The target is Immunity protein 22 from a Chitinophagaceae bacterium, possibly a single domain of it: MTQLSAFWLARFDNEQDLINYIEYHHDAAGNATCPFDAALGGHGYDADYLECVYTDPEDLVHETGDFSYAEHFGAALQEKVQAIGGEWNTLLMLTARKGAYNDFLFGAEPAESPAPHLRFVESFVYEVTEQEDGIN

The starting binder is a nanobody, numbered sequentially along its chain: QVQLVESGGGLVQAGGSLRLSCAASGFTIFVRPMYWYRQAPGKEREWVAAISTGGSRTEYADSVKGRFTISRDNAKNTVYLQMNSLKPEDTAVYYCYVKRRGGYWGQGTQVTVSA

Predicted starting complex, target first:
């Protein structure tokens, strides 16, 4: 089964600002929205496949192995985050399955925003077995 | 500081029910999958249940399917394990777990099921 994990670096002044960025709210028209979804093009990502790390910038690189399916991408993610550098305190991951959840990520252009400083890192495409399939 | 605190354990007769709670502090649980594990005396710690970040997907060990239910209340930063139809073999210390910096475990809560 073909899967993709897309990663972004970000910087928030506090954890509540991260929560406000990724938490869906109903707008005046009654639609479920959040700033992160809007930054991705308003596709309505499935939050069951969102994972985040919020920590001090000097520690962020040490948490790249903590994401689901990191056996497929963790070392490469760590190298990329180190190479980008900077004072990022957040990693965001969205996972997609081809032809299923969050499928819009298979061909989407990277989203970047100056507030809250959202920087695309990379999308990692990999195969998962039925034995690996599940909440990791 | 990340902390997980389990509660709700106790002594119960076989066939009874208990509800465990795992209160998280120092991080927000709705950005991570959450897990329950247990460890019986003299045995290795074993996985019991998992819940997805948004709570719409749940998974269970075969030994507890149909009897245990994992749930989360993200507003309260808390994960629950509803344990029904308890058996003596469910006797264990129950731990809440999150994978962050290699993993954080709670202190555990004892569940004892008597015949």
């Amino acid at each position: 089964m073909t899967q993709l994990s897309a990663f972004w670096l970000a910087r928030f002044d506090n954890e509540q600002d991260l929560i406000n960025y990724i938490e869906y709210h109903h707008d005046a028209a009654g639609n479920a929205t959040c700033p992160f979804d809007a930054a991705l093009g308003g596709h309505g990502y499935d939050a069951d496949y969102l994972e985040c790390v919020y920590t001090d910038p000097e520690d962020l690189v040490h948490e790249t192995g903590d994401f689901s399916y990191a056996e497929h991408f963790g070392a490469a993610l760590q190298e990329k985050v180190q190479a980008i550098g900077g004072e990022w305190n957040t990693l965001l991951m969205l996972t997609a399955r081809k032809g299923a959840y969050n499928d819009f990520l298979f061909g989407a252009e990277p989203a970047e925003s100056p507030a809250p400083h959202l920087r695309f890192v990379e999308s990692f495409v990999y195969e998962v077995t039925e034995q690996e399939d599940g909440i990791n | 500081q990340v902390q997980l605190v389990e509660s709700g354990g106790g002594l119960v007769q076989a066939g009874g029910s208990l509800r465990l709670s795992c209160a998280a502090s120092g991080f927000t649980i709705f950005v991570r999958p959450m897990y329950w594990y247990r460890q019986a005396p003299g045995k290795e710690r074993e996985w019991v249940a998992a819940i997805s970040t948004g709570g719409s997907r749940t998974e269970y060990a075969d030994s507890v399917k149909g009897r245990f239910t994992i749930s989360r209340d993200n507003a309260k930063n808390t994960v629950y394990l509803q344990m029904n139809s308890l058996k003596p073999e469910d006797t264990a210390v129950y731990y809440c777990y999150v994978k962050r910096r290699g993993g954080y475990w709670g202190q555990g809560t004892q569940v004892t099921v008597s015949a």

All structures and binding effects described here are computed predictions, not experimental measurements.

The first mutant is R57H, in the binder's CDR2, where the arginine hydrogen bonds to target Y49 and rests against Y49 and I135. It ranks worse than the starting design, which remains the parent. Histidine keeps only the I135 contact, and binder R32 loses its salt bridge to target E51. The shorter side chain probably cannot reach Y49.

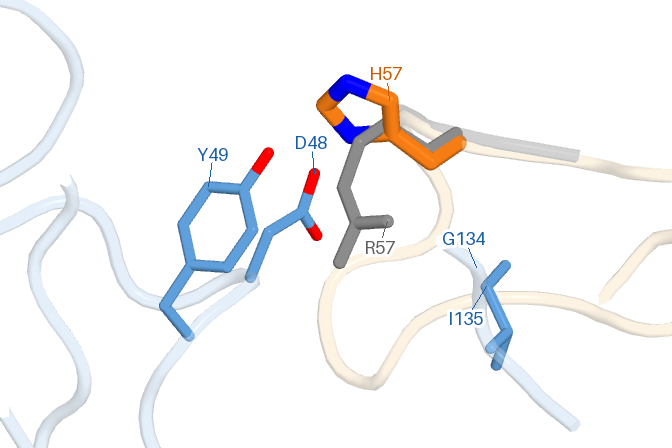
R57H near target D48, Y49, G134 and I135, with the old side chain gray, the new one orange and target residues blue. Only one of the repeated predictions is pictured each time, with dashes for its possible hydrogen bonds; only those that persist from model to model count as bonds in the text.

G102L replaces a CDR3 glycine whose backbone hydrogen bonds to target D66. The mutant comes out behind in the prediction and is set aside. The model finds no reliable pose for it, so the cause is uncertain, but a backbone this close to the target may leave no room for leucine.

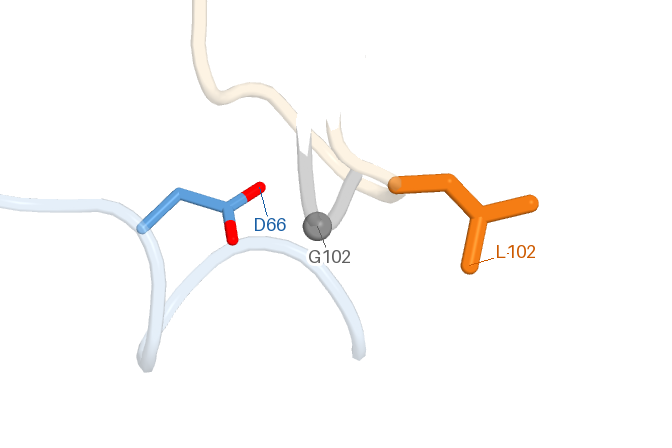
G102L beside target D66.

In CDR2, G54S changes a glycine that makes a backbone hydrogen bond to target D48. Predicted affinity decreases sharply, and the parent stays. The complex cannot be modelled with confidence. The turn around D48 may need a backbone shape that glycine adopts more easily than serine.

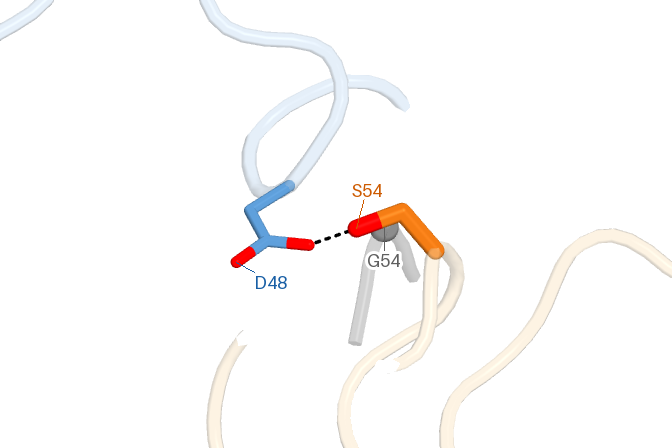
G54S beside target D48.

T53L alters the neighboring threonine, which leans on target D48 and hydrogen bonds to the backbone of target L50. The replacement is predicted to be deleterious and is dropped. Its placement is uncertain too, though leucine is bulkier and has no hydroxyl to offer the L50 backbone.

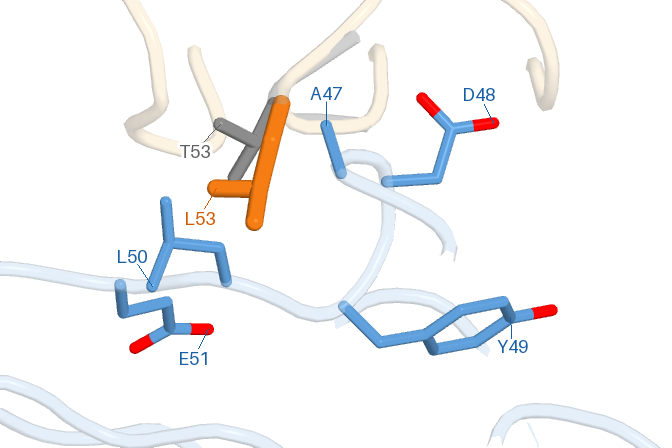
T53L, laid onto the parent's pose, with target A47, D48, Y49, L50 and E51.

T28S falls in CDR1, where the threonine touches target I19 and bonds through its backbone to target E15. The prediction is neutral, so T28 is retained. Serine keeps the E15 bond but loses I19, while binder F30 gains a contact with target E23 and the R32 salt bridge to target E51 disappears. The threonine methyl seems to contribute little.

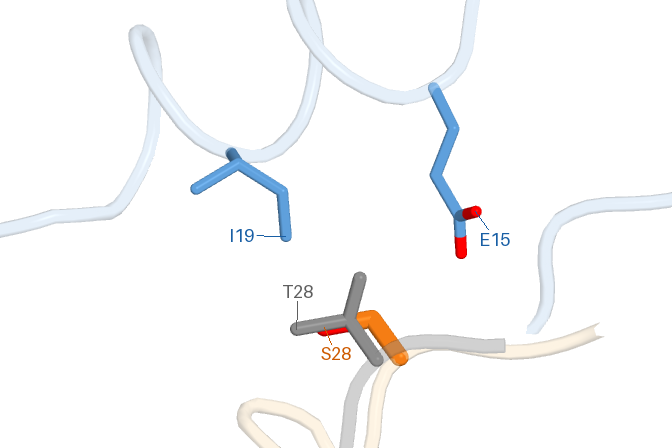
T28S with target E15 and I19.

V31T changes a CDR1 valine that lies against strand residue C52 of the target and pairs with it backbone to backbone. This mutant ranks far better and becomes the parent. Threonine preserves both interactions. Elsewhere, binder S52, T53 and R100 gain packing on target I135, L50 and V53, respectively, while F30 leaves target I22 and T53 leaves target D48. Threonine's branched shape suits strand pairing, and its polarity may help the loops settle, but the contacts at position 31 do not explain the gain.

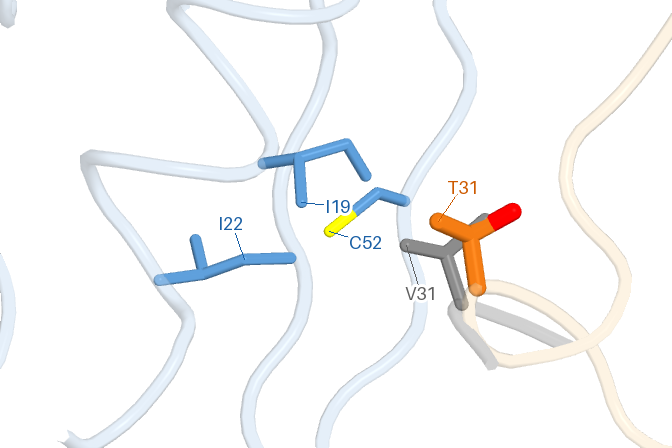
V31T with target I19, I22 and C52.

A50Y puts a large ring in place of the CDR2 alanine that contacts target I135. By the model, the mutant is much less likely to bind than the V31T parent. No dependable pose emerges. Tyrosine plausibly fills the space that I135 needs.

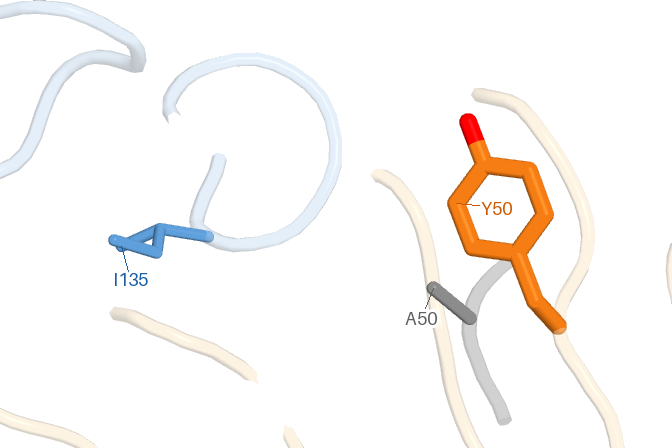
A50Y beside target I135.

R57G removes the binder side chain that bonds to target Y49 and lies along Y49 and I135. It comes out far behind in the prediction. Glycine only grazes target D48, and binder S52 and E59 both lose hold of target I135. As with histidine, lost reach is a likely cause, and the arginine may also support its neighbors.

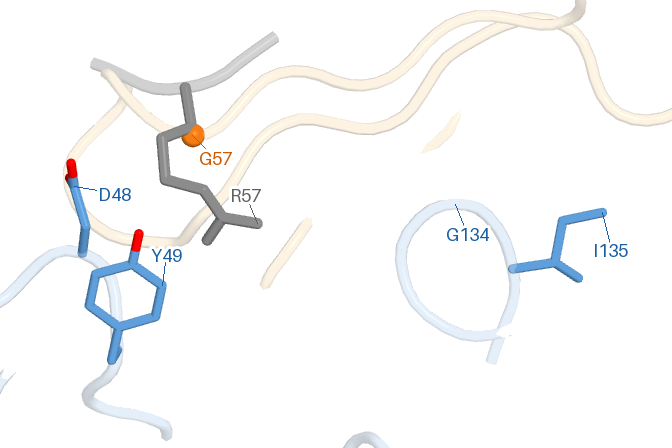
R57G with target D48, Y49, G134 and I135.

P33L replaces the CDR1 proline that sits against target E51 and I135. A large decrease in predicted affinity follows. Leucine touches the same residues, but adjacent binder R32 gives up target E51 and D66 and pairs with target E63 instead. Proline's compact, rigid ring may hold the loop so that R32 points toward its original partners.

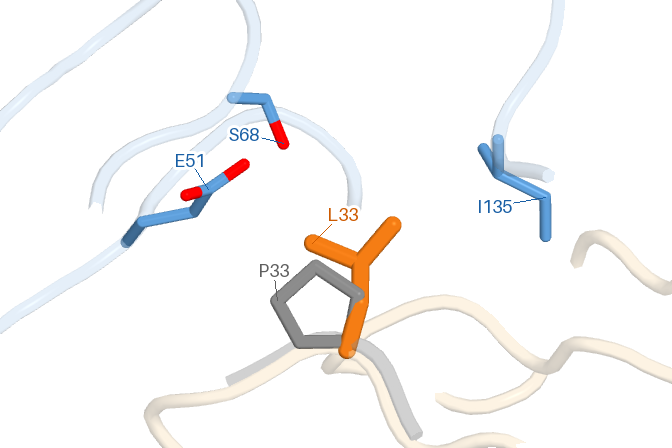
P33L with target E51, S68 and I135.

R32G removes that CDR1 arginine, which forms a salt bridge with target E51 and a hydrogen bond to the backbone of target D66. The mutant ranks far worse. Glycine makes no lasting contact, and binder T53 and R100 lose their packing on target L50 and V53. A long, positive side chain appears to anchor the loop on this acidic surface.

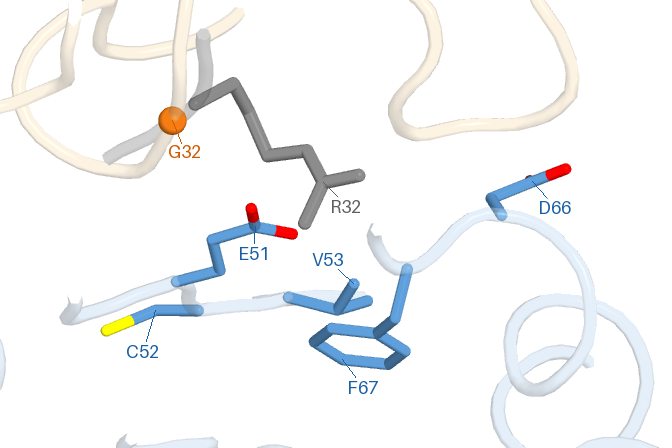
R32G with target E51, C52, V53, D66 and F67.

Y35N shortens the CDR1 tyrosine, which in the parent packs against target I135 and hydrogen bonds to its backbone. The replacement is predicted to be deleterious. Asparagine bonds to target N136 but abandons I135, and the new polar contact apparently does not make up for the ring.

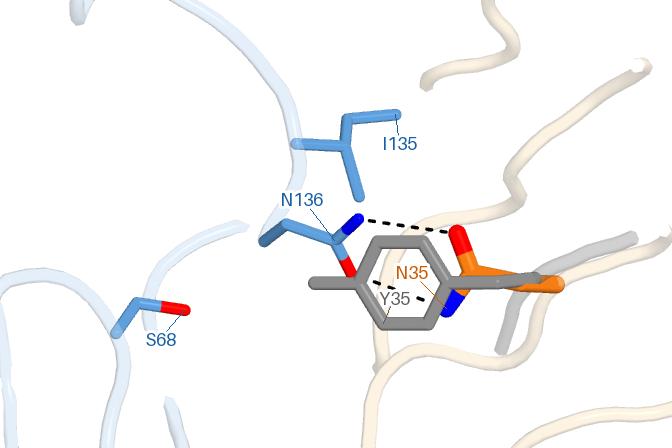
Y35N with target S68, I135 and N136.

Y35S places serine at the same site, where tyrosine meets the side chain and backbone of target I135. Predicted affinity decreases here too. Serine holds no stable contact, and binder S52 also loses I135. Both results suggest that a small polar group cannot substitute for tyrosine's reach and surface.

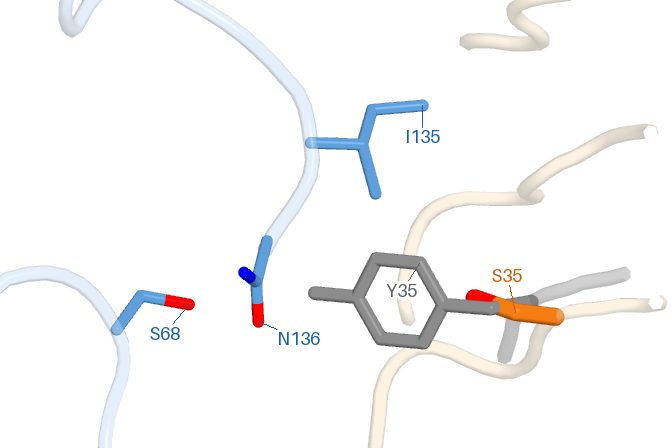
Y35S with target S68, I135 and N136.

R57S swaps the CDR2 arginine spanning target Y49 and I135 for serine. The model finds this mutant much less likely to bind. Only a backbone hydrogen bond to target D48 remains at the position. Histidine, glycine and serine all lose Y49, which points to a need for arginine's length and hydrogen-bonding tip.

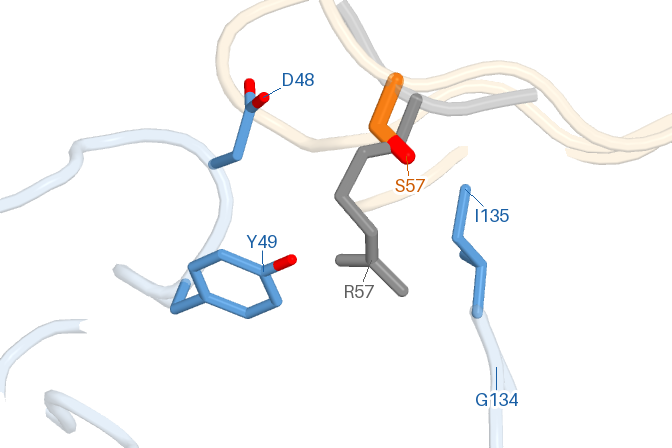
R57S with target D48, Y49, G134 and I135.

P33Y introduces an aromatic ring where the binder's proline meets target E51 and I135. It ranks far worse, and the parent is still V31T alone. The model cannot place it confidently. Like leucine, tyrosine adds bulk and removes proline's backbone restraint, and either change could be responsible.

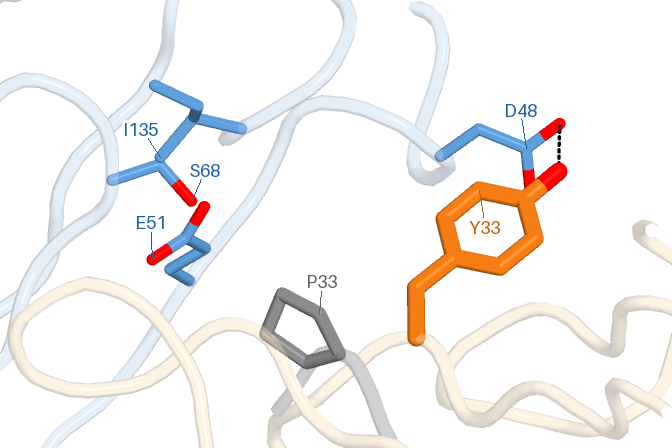
P33Y with target D48, E51, S68 and I135.

In CDR3, R100Y replaces an arginine that lies against target V53 and E63 and forms a salt bridge with E63. The mutant comes out behind in the prediction. Tyrosine keeps V53 and hydrogen bonds to the backbone of target Y54, but loses E63. The missing charge pair is the likely cost.

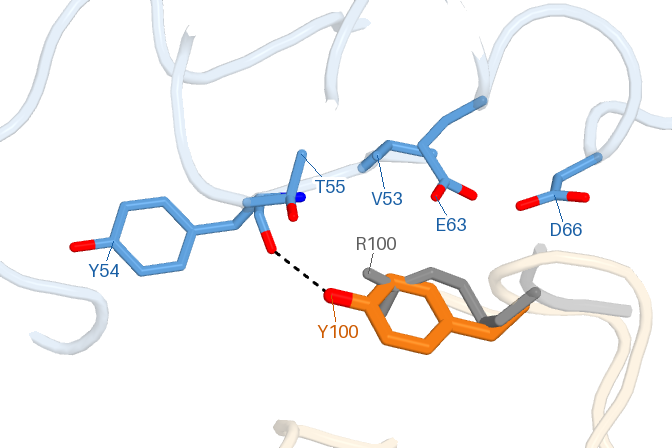
R100Y with target V53, Y54, T55, E63 and D66.

K99R exchanges one positive residue for another at a CDR3 site that contacts target D66. Predicted affinity increases, making V31T/K99R the parent. Arginine still rests on D66, while binder R57 gains a salt bridge with target D48 and binder R101 stops packing on target E63. The broader guanidinium group may suit this polar patch, although the local contacts show no clear cause.

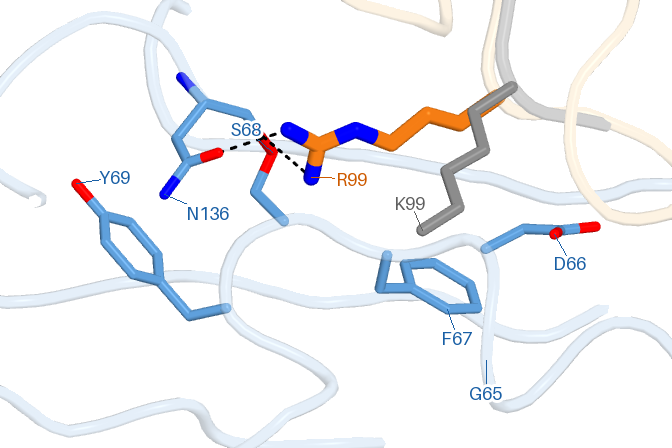
K99R with target G65, D66, F67, S68, Y69 and N136.

R101K changes a CDR3 arginine that hydrogen bonds to target T55, forms salt bridges with target D59 and E63, and bonds through its backbone to E63 and target D66. The replacement is predicted to be beneficial, and the parent becomes V31T/K99R/R101K. Lysine gives up D59, keeps the other bonds and packs against E63. A slimmer side chain may let the loop fit more comfortably.

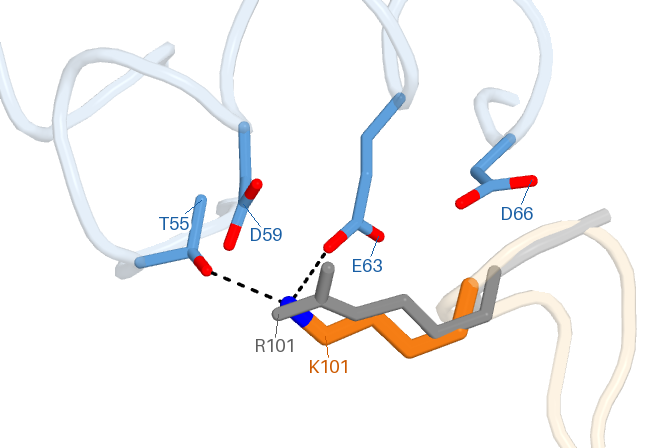
R101K with target T55, D59, E63 and D66.

K101G removes that binder lysine's side chain, which bonds to target T55 and pairs with target E63. The mutant ranks about the same, so lysine stays. Glycine retains only the backbone hydrogen bonds to target E63 and D66. These seem to carry the position, suggesting that lysine's advantage came from shedding arginine's bulk more than from its own contacts.

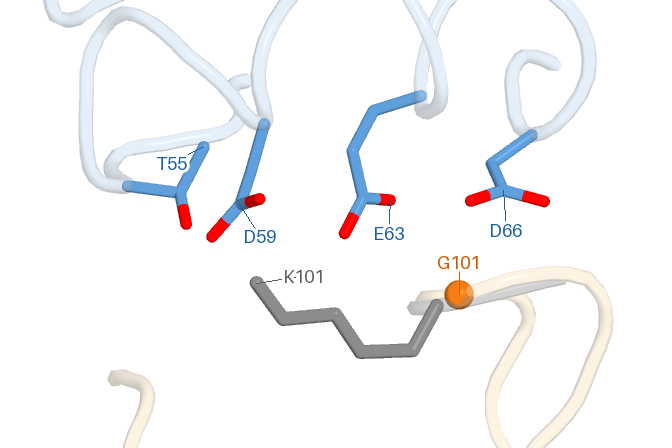
K101G with target T55, D59, E63 and D66.

The best design is V31T/K99R/R101K, which ranks far better than the start and has a confidently predicted interface: QVQLVESGGGLVQAGGSLRLSCAASGFTIFTRPMYWYRQAPGKEREWVAAISTGGSRTEYADSVKGRFTISRDNAKNTVYLQMNSLKPEDTAVYYCYVRRKGGYWGQGTQVTVSA

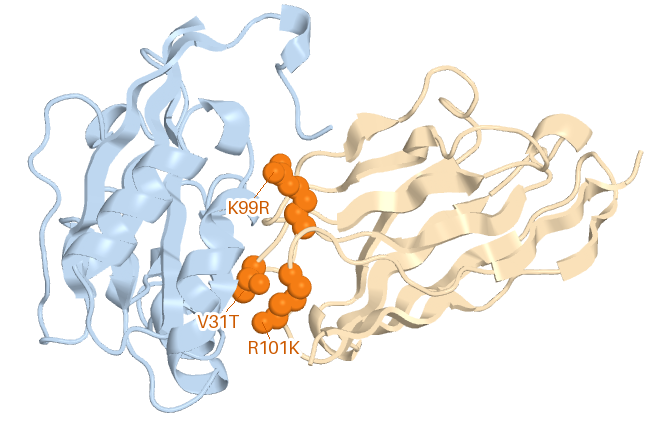
The final complex, with the target pale blue, the binder pale orange and side chains that differ from the start as orange spheres.

For this acidic target, the predictions favor well-placed positive side chains around a close backbone fit. In CDR1, they prefer threonine at 31, paired with target C52, followed by R32 reaching target E51 and D66, a compact P33, and Y35 reaching target I135. Position 28 accepts serine or threonine. In CDR2, they favor a small residue at 50 beside target I135, threonine at 53 for the target L50 backbone, glycine at 54 against target D48, and the long R57 for target D48 and Y49.

In CDR3, the model prefers arginine at 99, which in the final complex bonds to the backbone of target G65 and F67, and arginine at 100 for target E63. Positions 101 and 102 appear to work mainly through backbone bonds to target E63 and D66, with lysine or glycine suiting 101 and glycine suiting 102. The predictions argue against larger side chains at binder positions 33, 50, 53, 54 and 102, against shortening R32, Y35 or R57, and against losing the charge at 100.